The target was [ribosomal protein uS5]-alanine N-acetyltransferase from Pseudomonadota, an enzyme that acetylates the N-terminal alanine of a ribosomal protein; the chain used may be one domain of it. The binder was a 64-residue helical minibinder. Every structure and every binding effect described here was computed, not measured, and would need experimental confirmation.

Target sequence: MNKDVIATARLQLRVLMPEHAAMLQEYLLTNRSHLAPWEPVRDEEFFSLEKCEERLLASSRLIDAGLAVHFAVCMDEKMIGICNFSNIVRGVFHACHLGYAIAEKQQGQGYMQEAVRAGIGHMFQQQGLHRVMANYVPENLRSAALLERLGFEKEGYAKSYLKINGVWRDHILTALVNVDN

Starting design: MSPLQIFIDFYINSDDKEDLKILIDRIIIEGFSREEAEEVLKKMKNEENAEFFEDALQEYYEGR

Predicted complex (target, then binder):
């Protein structure tokens, strides 16, 4: 089980576990309106403490199976974002997908870049992955800039890639390859 | 095809019940609505797996 904390200059990446349900709930409720345009529609039950705990239980099983690593990004014991590595596939692929989000009040401080860089380091060095993929809607200029600064390269453009709030959205497809593996 | 859809397609017709549990957990984490989860169920070709999956969804969405 991944109970380790990754420390950066200003942040701690903590593997999300069921005991963090209240912290996750607070983060989601506080940032609900800021995050909603970029996510599927959520009903009210999604934000309940009970459902947060159920999702973290499911997450812990995926983490134990080696299929994901889900980090809370914390500053001073407060969750300010997420940094998730999901859909880990091994064999000849050794790749995963990166998803991330940060609290509105914490934008523009370099925190997301600092967290994602540390998380990628963990995935390449401790998890032995070869590739991290990240996709974003073209209008998400913050993600475009962040991924570019981290060295991600565009690999494609996916038309009508995901249905978000009833609307099919195009995505830019990017990846970062582990040159040491 | 999206990475999530690739993941779903990989696990949806596995003969291993542990793989079906993995798929269920992935559905839960994504916050799928009942309707979205039922669309996944419709893709299942193995009747035993479909029954297992349907029971799990009913417990999650209705029972806890």
């Amino acid at each position: 089980m991944n109970k380790d904390v990754i420390a950066t200059a200003r942040l701690q990446l903590r593997v999300l576990m069921p005991e963090h349900a209240a912290m996750l709930q607070e983060y989601l409720l506080t940032n609900r309106s800021h995050l909603a345009p970029w996510e599927p529609v959520r009903d009210e039950e999604f934000f309940s403490l009970e459902k947060c705990e159920e999702r973290l239980l499911a997450s812990s099983r995926l983490i134990d199976a080696g299929l994901a690593v889900h980090f809370a990004v914390c500053m001073d014991e407060k969750m300010i974002g997420i940094c998730n590595f999901s859909n880990i596939v091994r064999g000849v692929f050794h790749a995963c997908h990166l998803g991330y989000a940060i609290a509105e009040k914490q934008q523009g401080q370099g925190y997301m870049q600092e967290a994602v860089r540390a998380g990628i380091g963990h995935m390449f060095q401790q998890q032995g992955l070869h590739r991290v993929m990240a996709n974003y809607v073209p209008e998400n200029l913050r993600s475009a800039a962040l991924l570019e600064r981290l060295g991600f390269e565009k690999e494609g453009y996916a038309k009508s890639y995901l249905k978000i709030n009833g609307v099919w959205r195009d995505h830019i497809l990017t990846a970062l390859v582990n040159v040491d593996n | 095809m999206s990475p999530l859809q690739i993941f779903i397609d990989f696990y949806i017709n596995s003969d291993d019940k542990e793989d079906l549990k993995i798929l269920i957990d992935r559905i839960i984490i994504e916050g799928f609505s009942r309707e979205e989860a039922e669309e996944v169920l419709k893709k299942m070709k193995n009747e035993e797996n479909a029954e297992f999956f349907e029971d799990a969804l009913q417990e999650y969405y209705e029972g806890r």

The starting design had no dependable placement on the target, so none of its side chains could be assigned a contact. It served as the first current lead. Each variant below was compared with the current lead of its moment, and replaced it only where stated.

### Pro3Arg

The first variant carried Pro3Arg, near the start of the binder's first helix. Predicted binding was reduced, and the starting design remained the current lead. The replacement exchanged a compact, uncharged residue for a long, positively charged one. Neither protein was placed reliably, so there were no contacts to compare and the structures did not explain the loss.

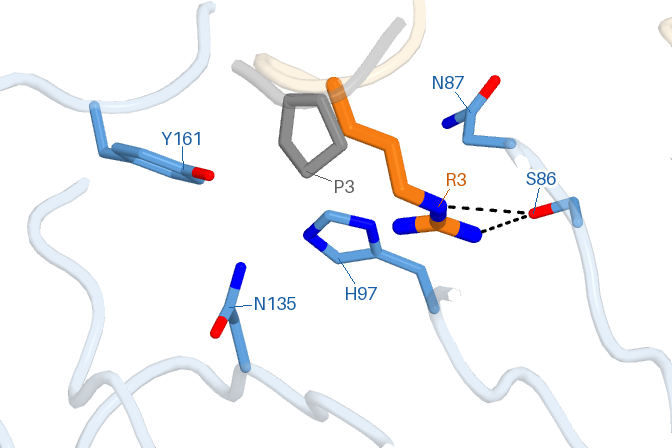
Close-up of Pro3Arg, with the old side chain in gray, the new one in orange and target residues Ser86, Asn87, His97, Asn135 and Tyr161 in blue. Here and below, any dashes link polar atoms that lie close in one sampled model; the discussion ignores those that don't recur across predictions.

### Ser2Ala

The next replacement was Ser2Ala, in the short loop before helix 1. Predicted binding was improved, and the variant became the current lead. Ser2 had no assignable contact, because the starting design lacked a reliable pose. Ala2 lay lightly against target residues Ser86 and Asn87. The change removed a hydroxyl group and left a small, nonpolar methyl, which may have suited a shallow contact where a polar group gained little. With no earlier pose for comparison, that reading is tentative.

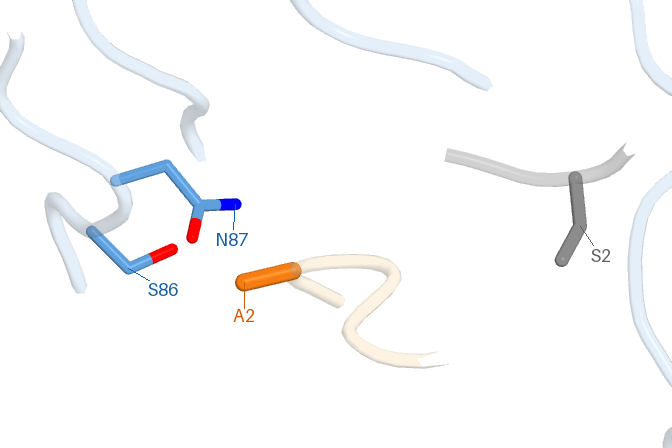
Close-up of Ser2Ala, with the old binder laid onto the new pose and target residues Ser86 and Asn87 drawn.

### Asp25Phe

Asp25Phe changed a residue in the binder's second helix. Predicted binding was strongly reduced, so the current lead was kept. In that lead, Asp25 rested against Ala58 and Leu62 of the target and formed a salt bridge with the target's Arg61. The variant had no reliable pose, and none of these contacts could be assigned to Phe25. The likely reason is charge: phenylalanine is large and nonpolar, and cannot pair with a positively charged arginine as aspartate does.

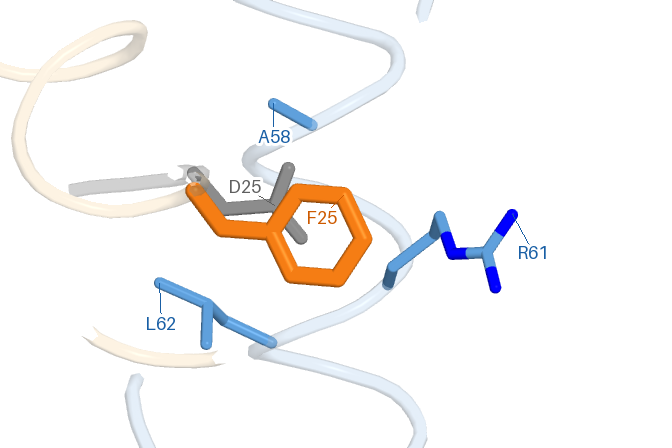
Close-up of Asp25Phe, with target residues Ala58, Arg61 and Leu62 drawn.

### Pro3Tyr

Pro3Tyr returned to the start of helix 1, now in the Ser2Ala background. Predicted binding was reduced, and the current lead stayed in place. Pro3 had been in contact with Tyr161 and Leu162 of the target; the variant gave no trustworthy pose in which Tyr3 could be seen to replace those contacts. Tyrosine is much bulkier than proline, so it may have been too large for the space, although the missing pose leaves this unproven.

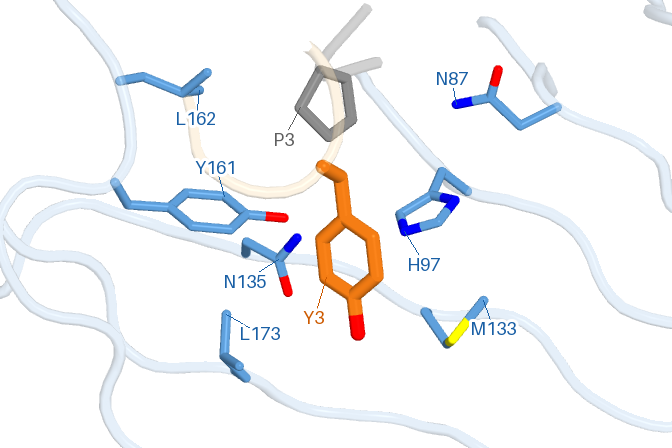
Close-up of Pro3Tyr, with the variant laid onto the earlier design's pose and target residues including Asn87, His97, Tyr161 and Leu162 drawn.

### Pro3Glu

The same position then received glutamate, as Pro3Glu. This too reduced predicted binding, and the current lead was unchanged. Proline's contacts with the target's Tyr161 and Leu162 were again left without an identifiable substitute, since the variant was not placed reliably. A negatively charged side chain is a poor match for a nonpolar neighbor such as Leu162, which probably contributed.

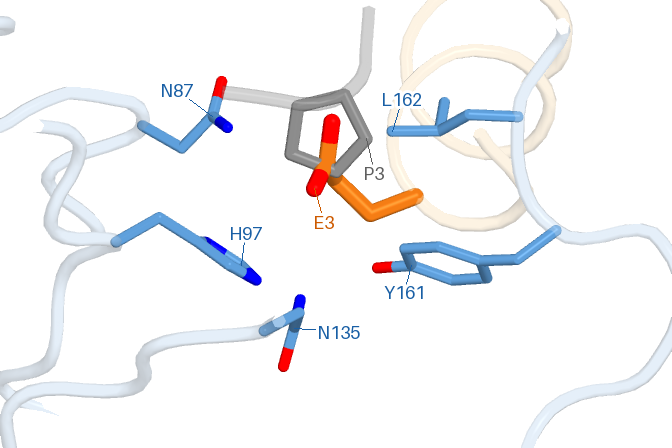
Close-up of Pro3Glu, with the variant laid onto the earlier design's pose and target residues Asn87, His97, Asn135, Tyr161 and Leu162 drawn.

### Pro3Leu

Pro3Leu kept position 3 nonpolar but made the side chain longer and more flexible. Predicted binding was reduced, and the replacement was not carried forward. Pro3 had touched Tyr161 and Leu162 on the target, whereas Leu3 had no dependable contacts. Because leucine is also greasy, loss of nonpolar character cannot be the explanation here; proline's compact, rigid shape may have mattered instead.

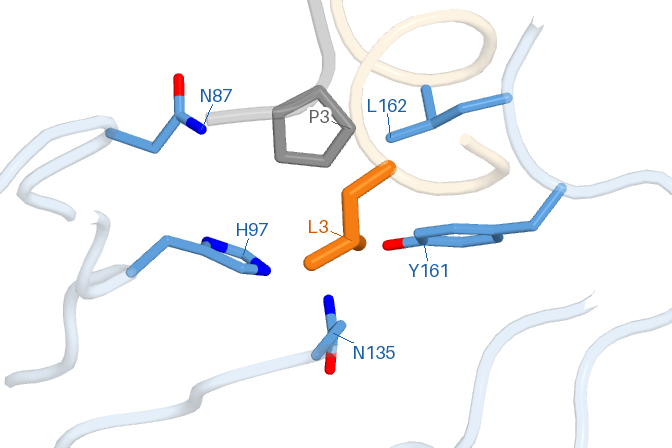
Close-up of Pro3Leu, with the variant laid onto the earlier design's pose and target residues Asn87, His97, Asn135, Tyr161 and Leu162 drawn.

### Ile6Val

One turn further along helix 1, Ile6Val trimmed a single methylene from the side chain. Predicted binding was essentially unchanged, and the current lead was retained. Ile6 had rested on the target's Tyr161, and Val6 did the same. The two residues are both branched and nonpolar, so the similar result was unsurprising.

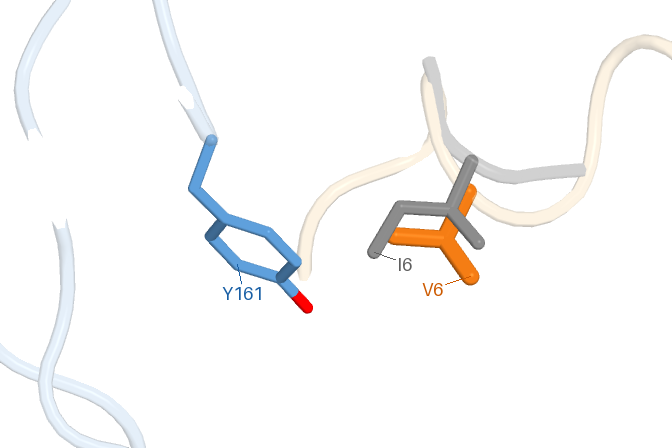
Close-up of Ile6Val, with target residue Tyr161 drawn.

### Glu38Lys

Glu38Lys reversed the charge of a residue in helix 3. Predicted binding was unchanged, and the current lead stayed as it was. Neither Glu38 nor Lys38 had a lasting contact with the target, which probably explains the tolerance. Some contacts did appear elsewhere: the binder's Met1 met Pro40, Gln5 met Leu162, and the backbone of Gly31 hydrogen-bonded to Arg42, all three partners being target residues. These additions brought no predicted gain.

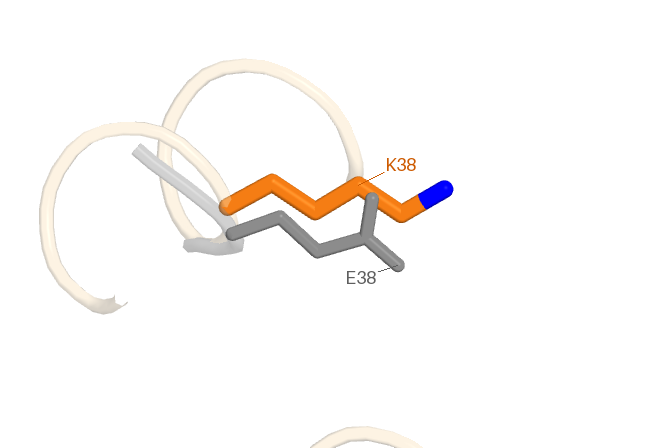
Close-up of Glu38Lys, where no target residue is near enough to be drawn.

### Gln5Val

Gln5Val replaced a polar side chain in helix 1 with a shorter, branched, nonpolar one. Predicted binding was reduced, and Gln5 was kept. Gln5 had made only a light contact with the target's Leu162, and the variant had no reliable pose. Losing so slight a contact seems too little to account for the result, and the structures offered no clearer reason.

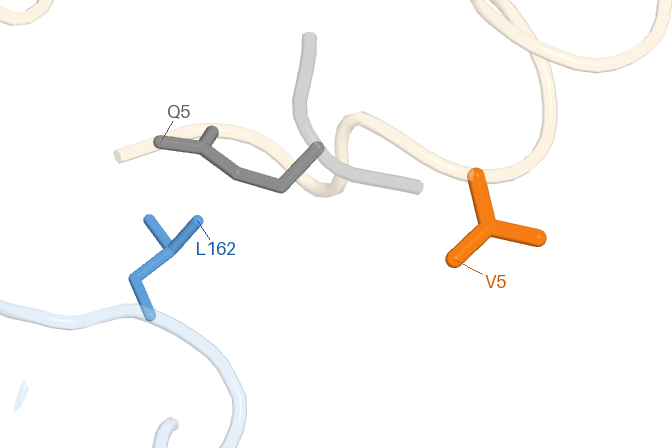
Close-up of Gln5Val, with the variant laid onto the earlier design's pose and target residue Leu162 drawn.

### Ile29Phe

Ile29Phe placed an aromatic ring in helix 2, on the side facing the target. Predicted binding was greatly improved, and the variant became the current lead. Ile29 had touched Ala58, Ser59, Leu62 and His70 of the target; Phe29 was in contact with Ser59 and His70. The list of neighbors grew shorter, so the number of residues touched does not explain the gain. A larger, aromatic surface against His70 may have been the better match.

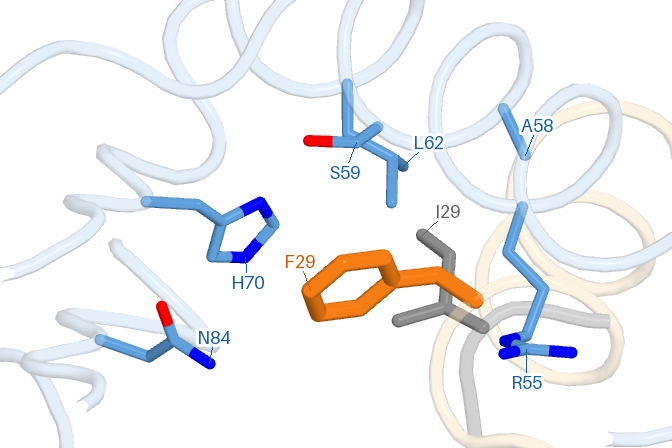
Close-up of Ile29Phe, with target residues Arg55, Ala58, Ser59, Leu62, His70 and Asn84 drawn.

### Glu30Lys

Glu30Lys swapped a negative charge for a positive one at the neighboring position in helix 2. Predicted binding was reduced, and the current lead was kept. The backbone of residue 30 hydrogen-bonded to the target's Arg42 both before and after, so that bond cannot account for the loss. The side chain's charge is a more plausible cause, since lysine would be expected to repel a nearby arginine where glutamate would attract it.

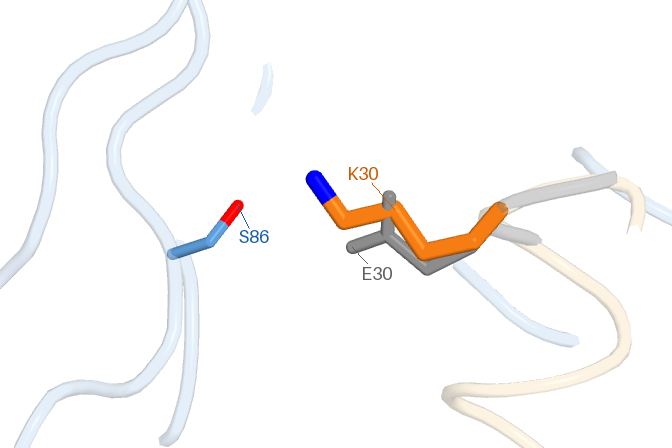
Close-up of Glu30Lys, with target residue Ser86 drawn.

### Phe29Asn

Phe29Asn put a small polar amide where the aromatic ring had been. Predicted binding was strongly reduced, and Phe29 remained in the current lead. Phe29 had covered Ser59 and His70 on the target, while the variant had no dependable pose. Asparagine offers far less nonpolar surface, which probably left this part of the interface poorly filled.

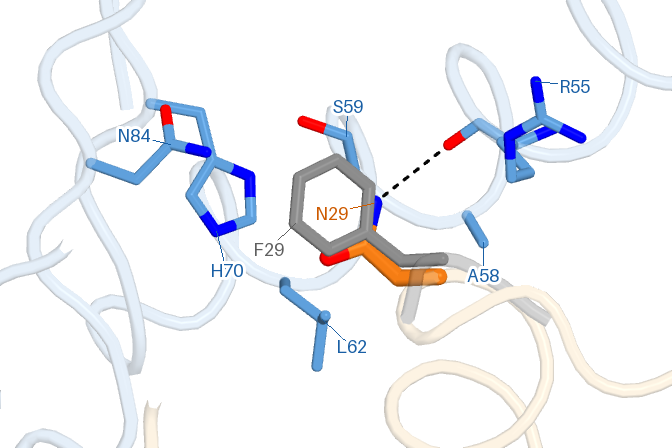
Close-up of Phe29Asn, with target residues Arg55, Ala58, Ser59, Leu62, His70 and Asn84 drawn.

### Glu30Met

Glu30Met tested a long, uncharged side chain at position 30. Predicted binding was reduced, and the glutamate was retained. As with lysine, the backbone hydrogen bond to the target's Arg42 survived the replacement. Methionine is not repelled by arginine, but it lacks glutamate's negative charge, so both results at this position fit a modest benefit from that charge near Arg42.

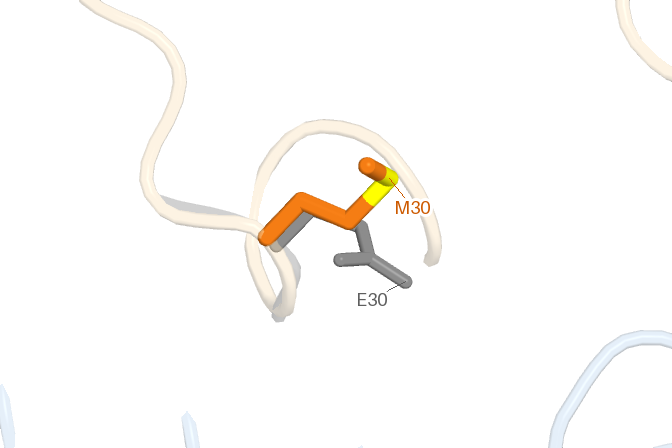
Close-up of Glu30Met, where no target residue is near enough to be drawn.

### Phe29Leu

Phe29Leu kept a nonpolar side chain but removed its ring. Predicted binding was reduced, and the current lead did not change. Leu29 still met the target's Ser59 and His70, and reached Leu62 as well. Elsewhere, the binder's Ala2 gained contact with Tyr161, while its Phe7 lost contact with Asn87. The ring itself therefore seems to have been valuable, although the lost Phe7 contact may have contributed.

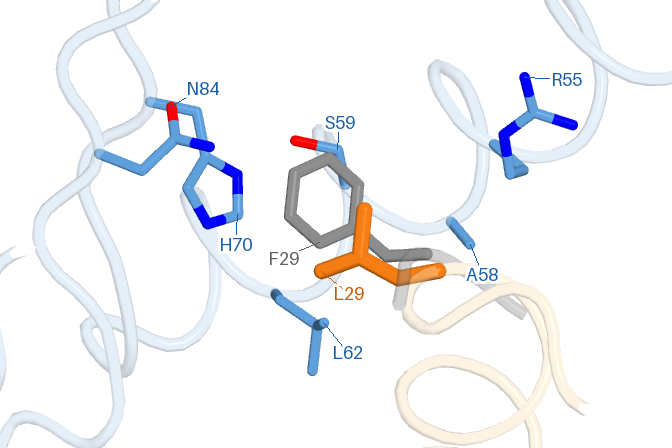
Close-up of Phe29Leu, with target residues Arg55, Ala58, Ser59, Leu62, His70 and Asn84 drawn.

### Pro3Leu, with Phe29 present

Pro3Leu was tried again, this time in the background containing Phe29. Predicted binding was reduced, and Pro3 was kept. Pro3 had contacted His97 and Tyr161 of the target; Leu3 contacted Asn87 and His97, giving up Tyr161. Phe29 gained contact with Leu62, and Phe7 lost Asn87. Leucine's different shape may have disturbed the fit around Tyr161, in keeping with the earlier result.

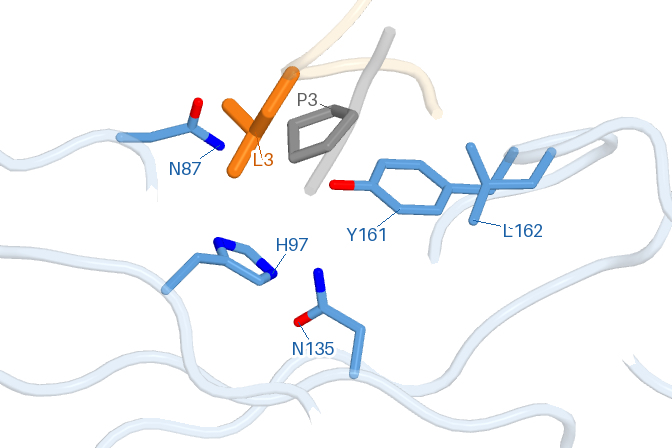
Close-up of Pro3Leu in the Phe29 background, with target residues Asn87, His97, Asn135, Tyr161 and Leu162 drawn.

### Ala2Tyr

Ala2Tyr put a large aromatic residue in the loop before helix 1. Predicted binding was unchanged, so Ala2 stayed in the current lead. Ala2 had lightly touched Ser86, Asn87 and His97 on the target, whereas Tyr2 rested on Tyr161. Phe29 also gained Leu62, while Phe7 lost Asn87. The new aromatic contact may simply have been offset by the contacts given up.

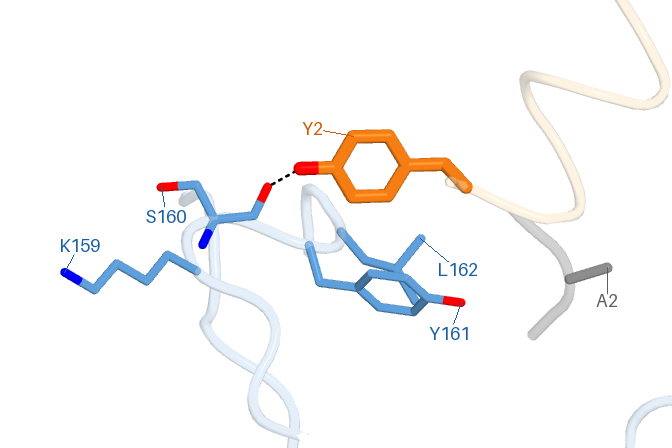
Close-up of Ala2Tyr, with the old binder laid onto the new pose and target residues Lys159, Ser160, Tyr161 and Leu162 drawn.

### Ile6Glu

Ile6Glu introduced a negative charge into helix 1. Predicted binding was improved, and the variant became the current lead. Neither Ile6, in the lead it was compared with, nor Glu6 held a steady contact with the target. The visible changes lay next door: Ala2 now rested on Tyr161 and Leu162, and the backbone of Pro3 hydrogen-bonded to Asn87. A charged residue may suit a position that is not buried against the target, but how it favored the neighboring contacts is unclear.

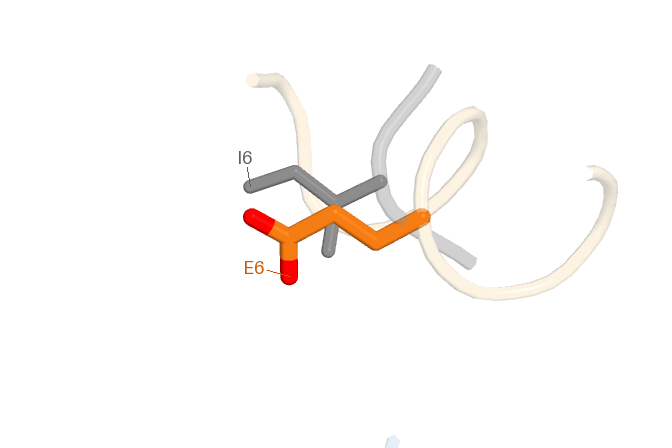
Close-up of Ile6Glu, where no target residue is near enough to be drawn.

### The final design

The last variant was the best overall. It differed from the starting design by Ser2Ala, Ile6Glu and Ile29Phe, its predicted binding was greatly improved over the start, and its modelled pose was confident.

Final design: MAPLQEFIDFYINSDDKEDLKILIDRIIFEGFSREEAEEVLKKMKNEENAEFFEDALQEYYEGR

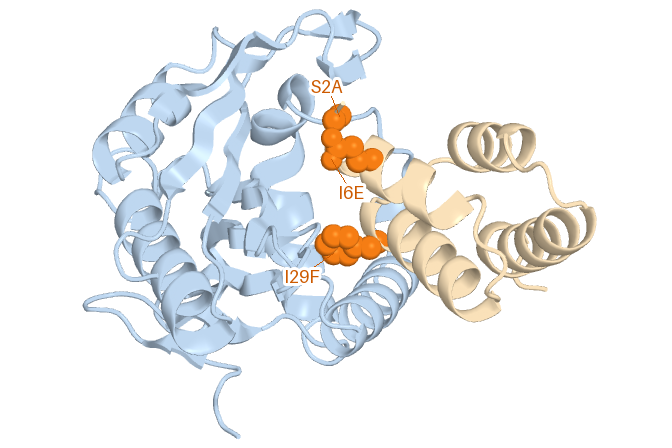
The whole final complex, with the target in pale blue, the binder in pale orange and the side chains that differ from the start as orange spheres.

### What this target wants from a binder

The predictions favor a binder that uses its second helix as the main anchor and the start of its first helix as a second one. In helix 2, position 29 favored a phenylalanine against the target's Ser59, Leu62 and His70; isoleucine, leucine and asparagine all fared worse. Position 25 favored aspartate, which paired with Arg61, and the one nonpolar substitute tried was strongly unfavorable. Position 30 favored glutamate over lysine or methionine, plausibly for its negative charge near Arg42.

In the first helix, position 3 favored proline, beside His97 and Tyr161. Arginine, tyrosine, glutamate and leucine were all predicted to be worse, so large or charged side chains are best avoided there. Position 2 favored alanine over serine, with tyrosine equally acceptable. Position 6 tolerated valine and favored glutamate, while position 5 favored glutamine over valine for reasons the contacts leave open. Position 38, away from the target, accepted either charge.

Other contacts in the final model were never tested by replacement: Phe7 on Leu67 and Asn87, Arg26 on Leu62 and Asn87, Ile28 on Arg55 and Ala58, and Tyr60 on Lys51 and Glu54. They are reasonable features to preserve, but their individual worth remains unknown.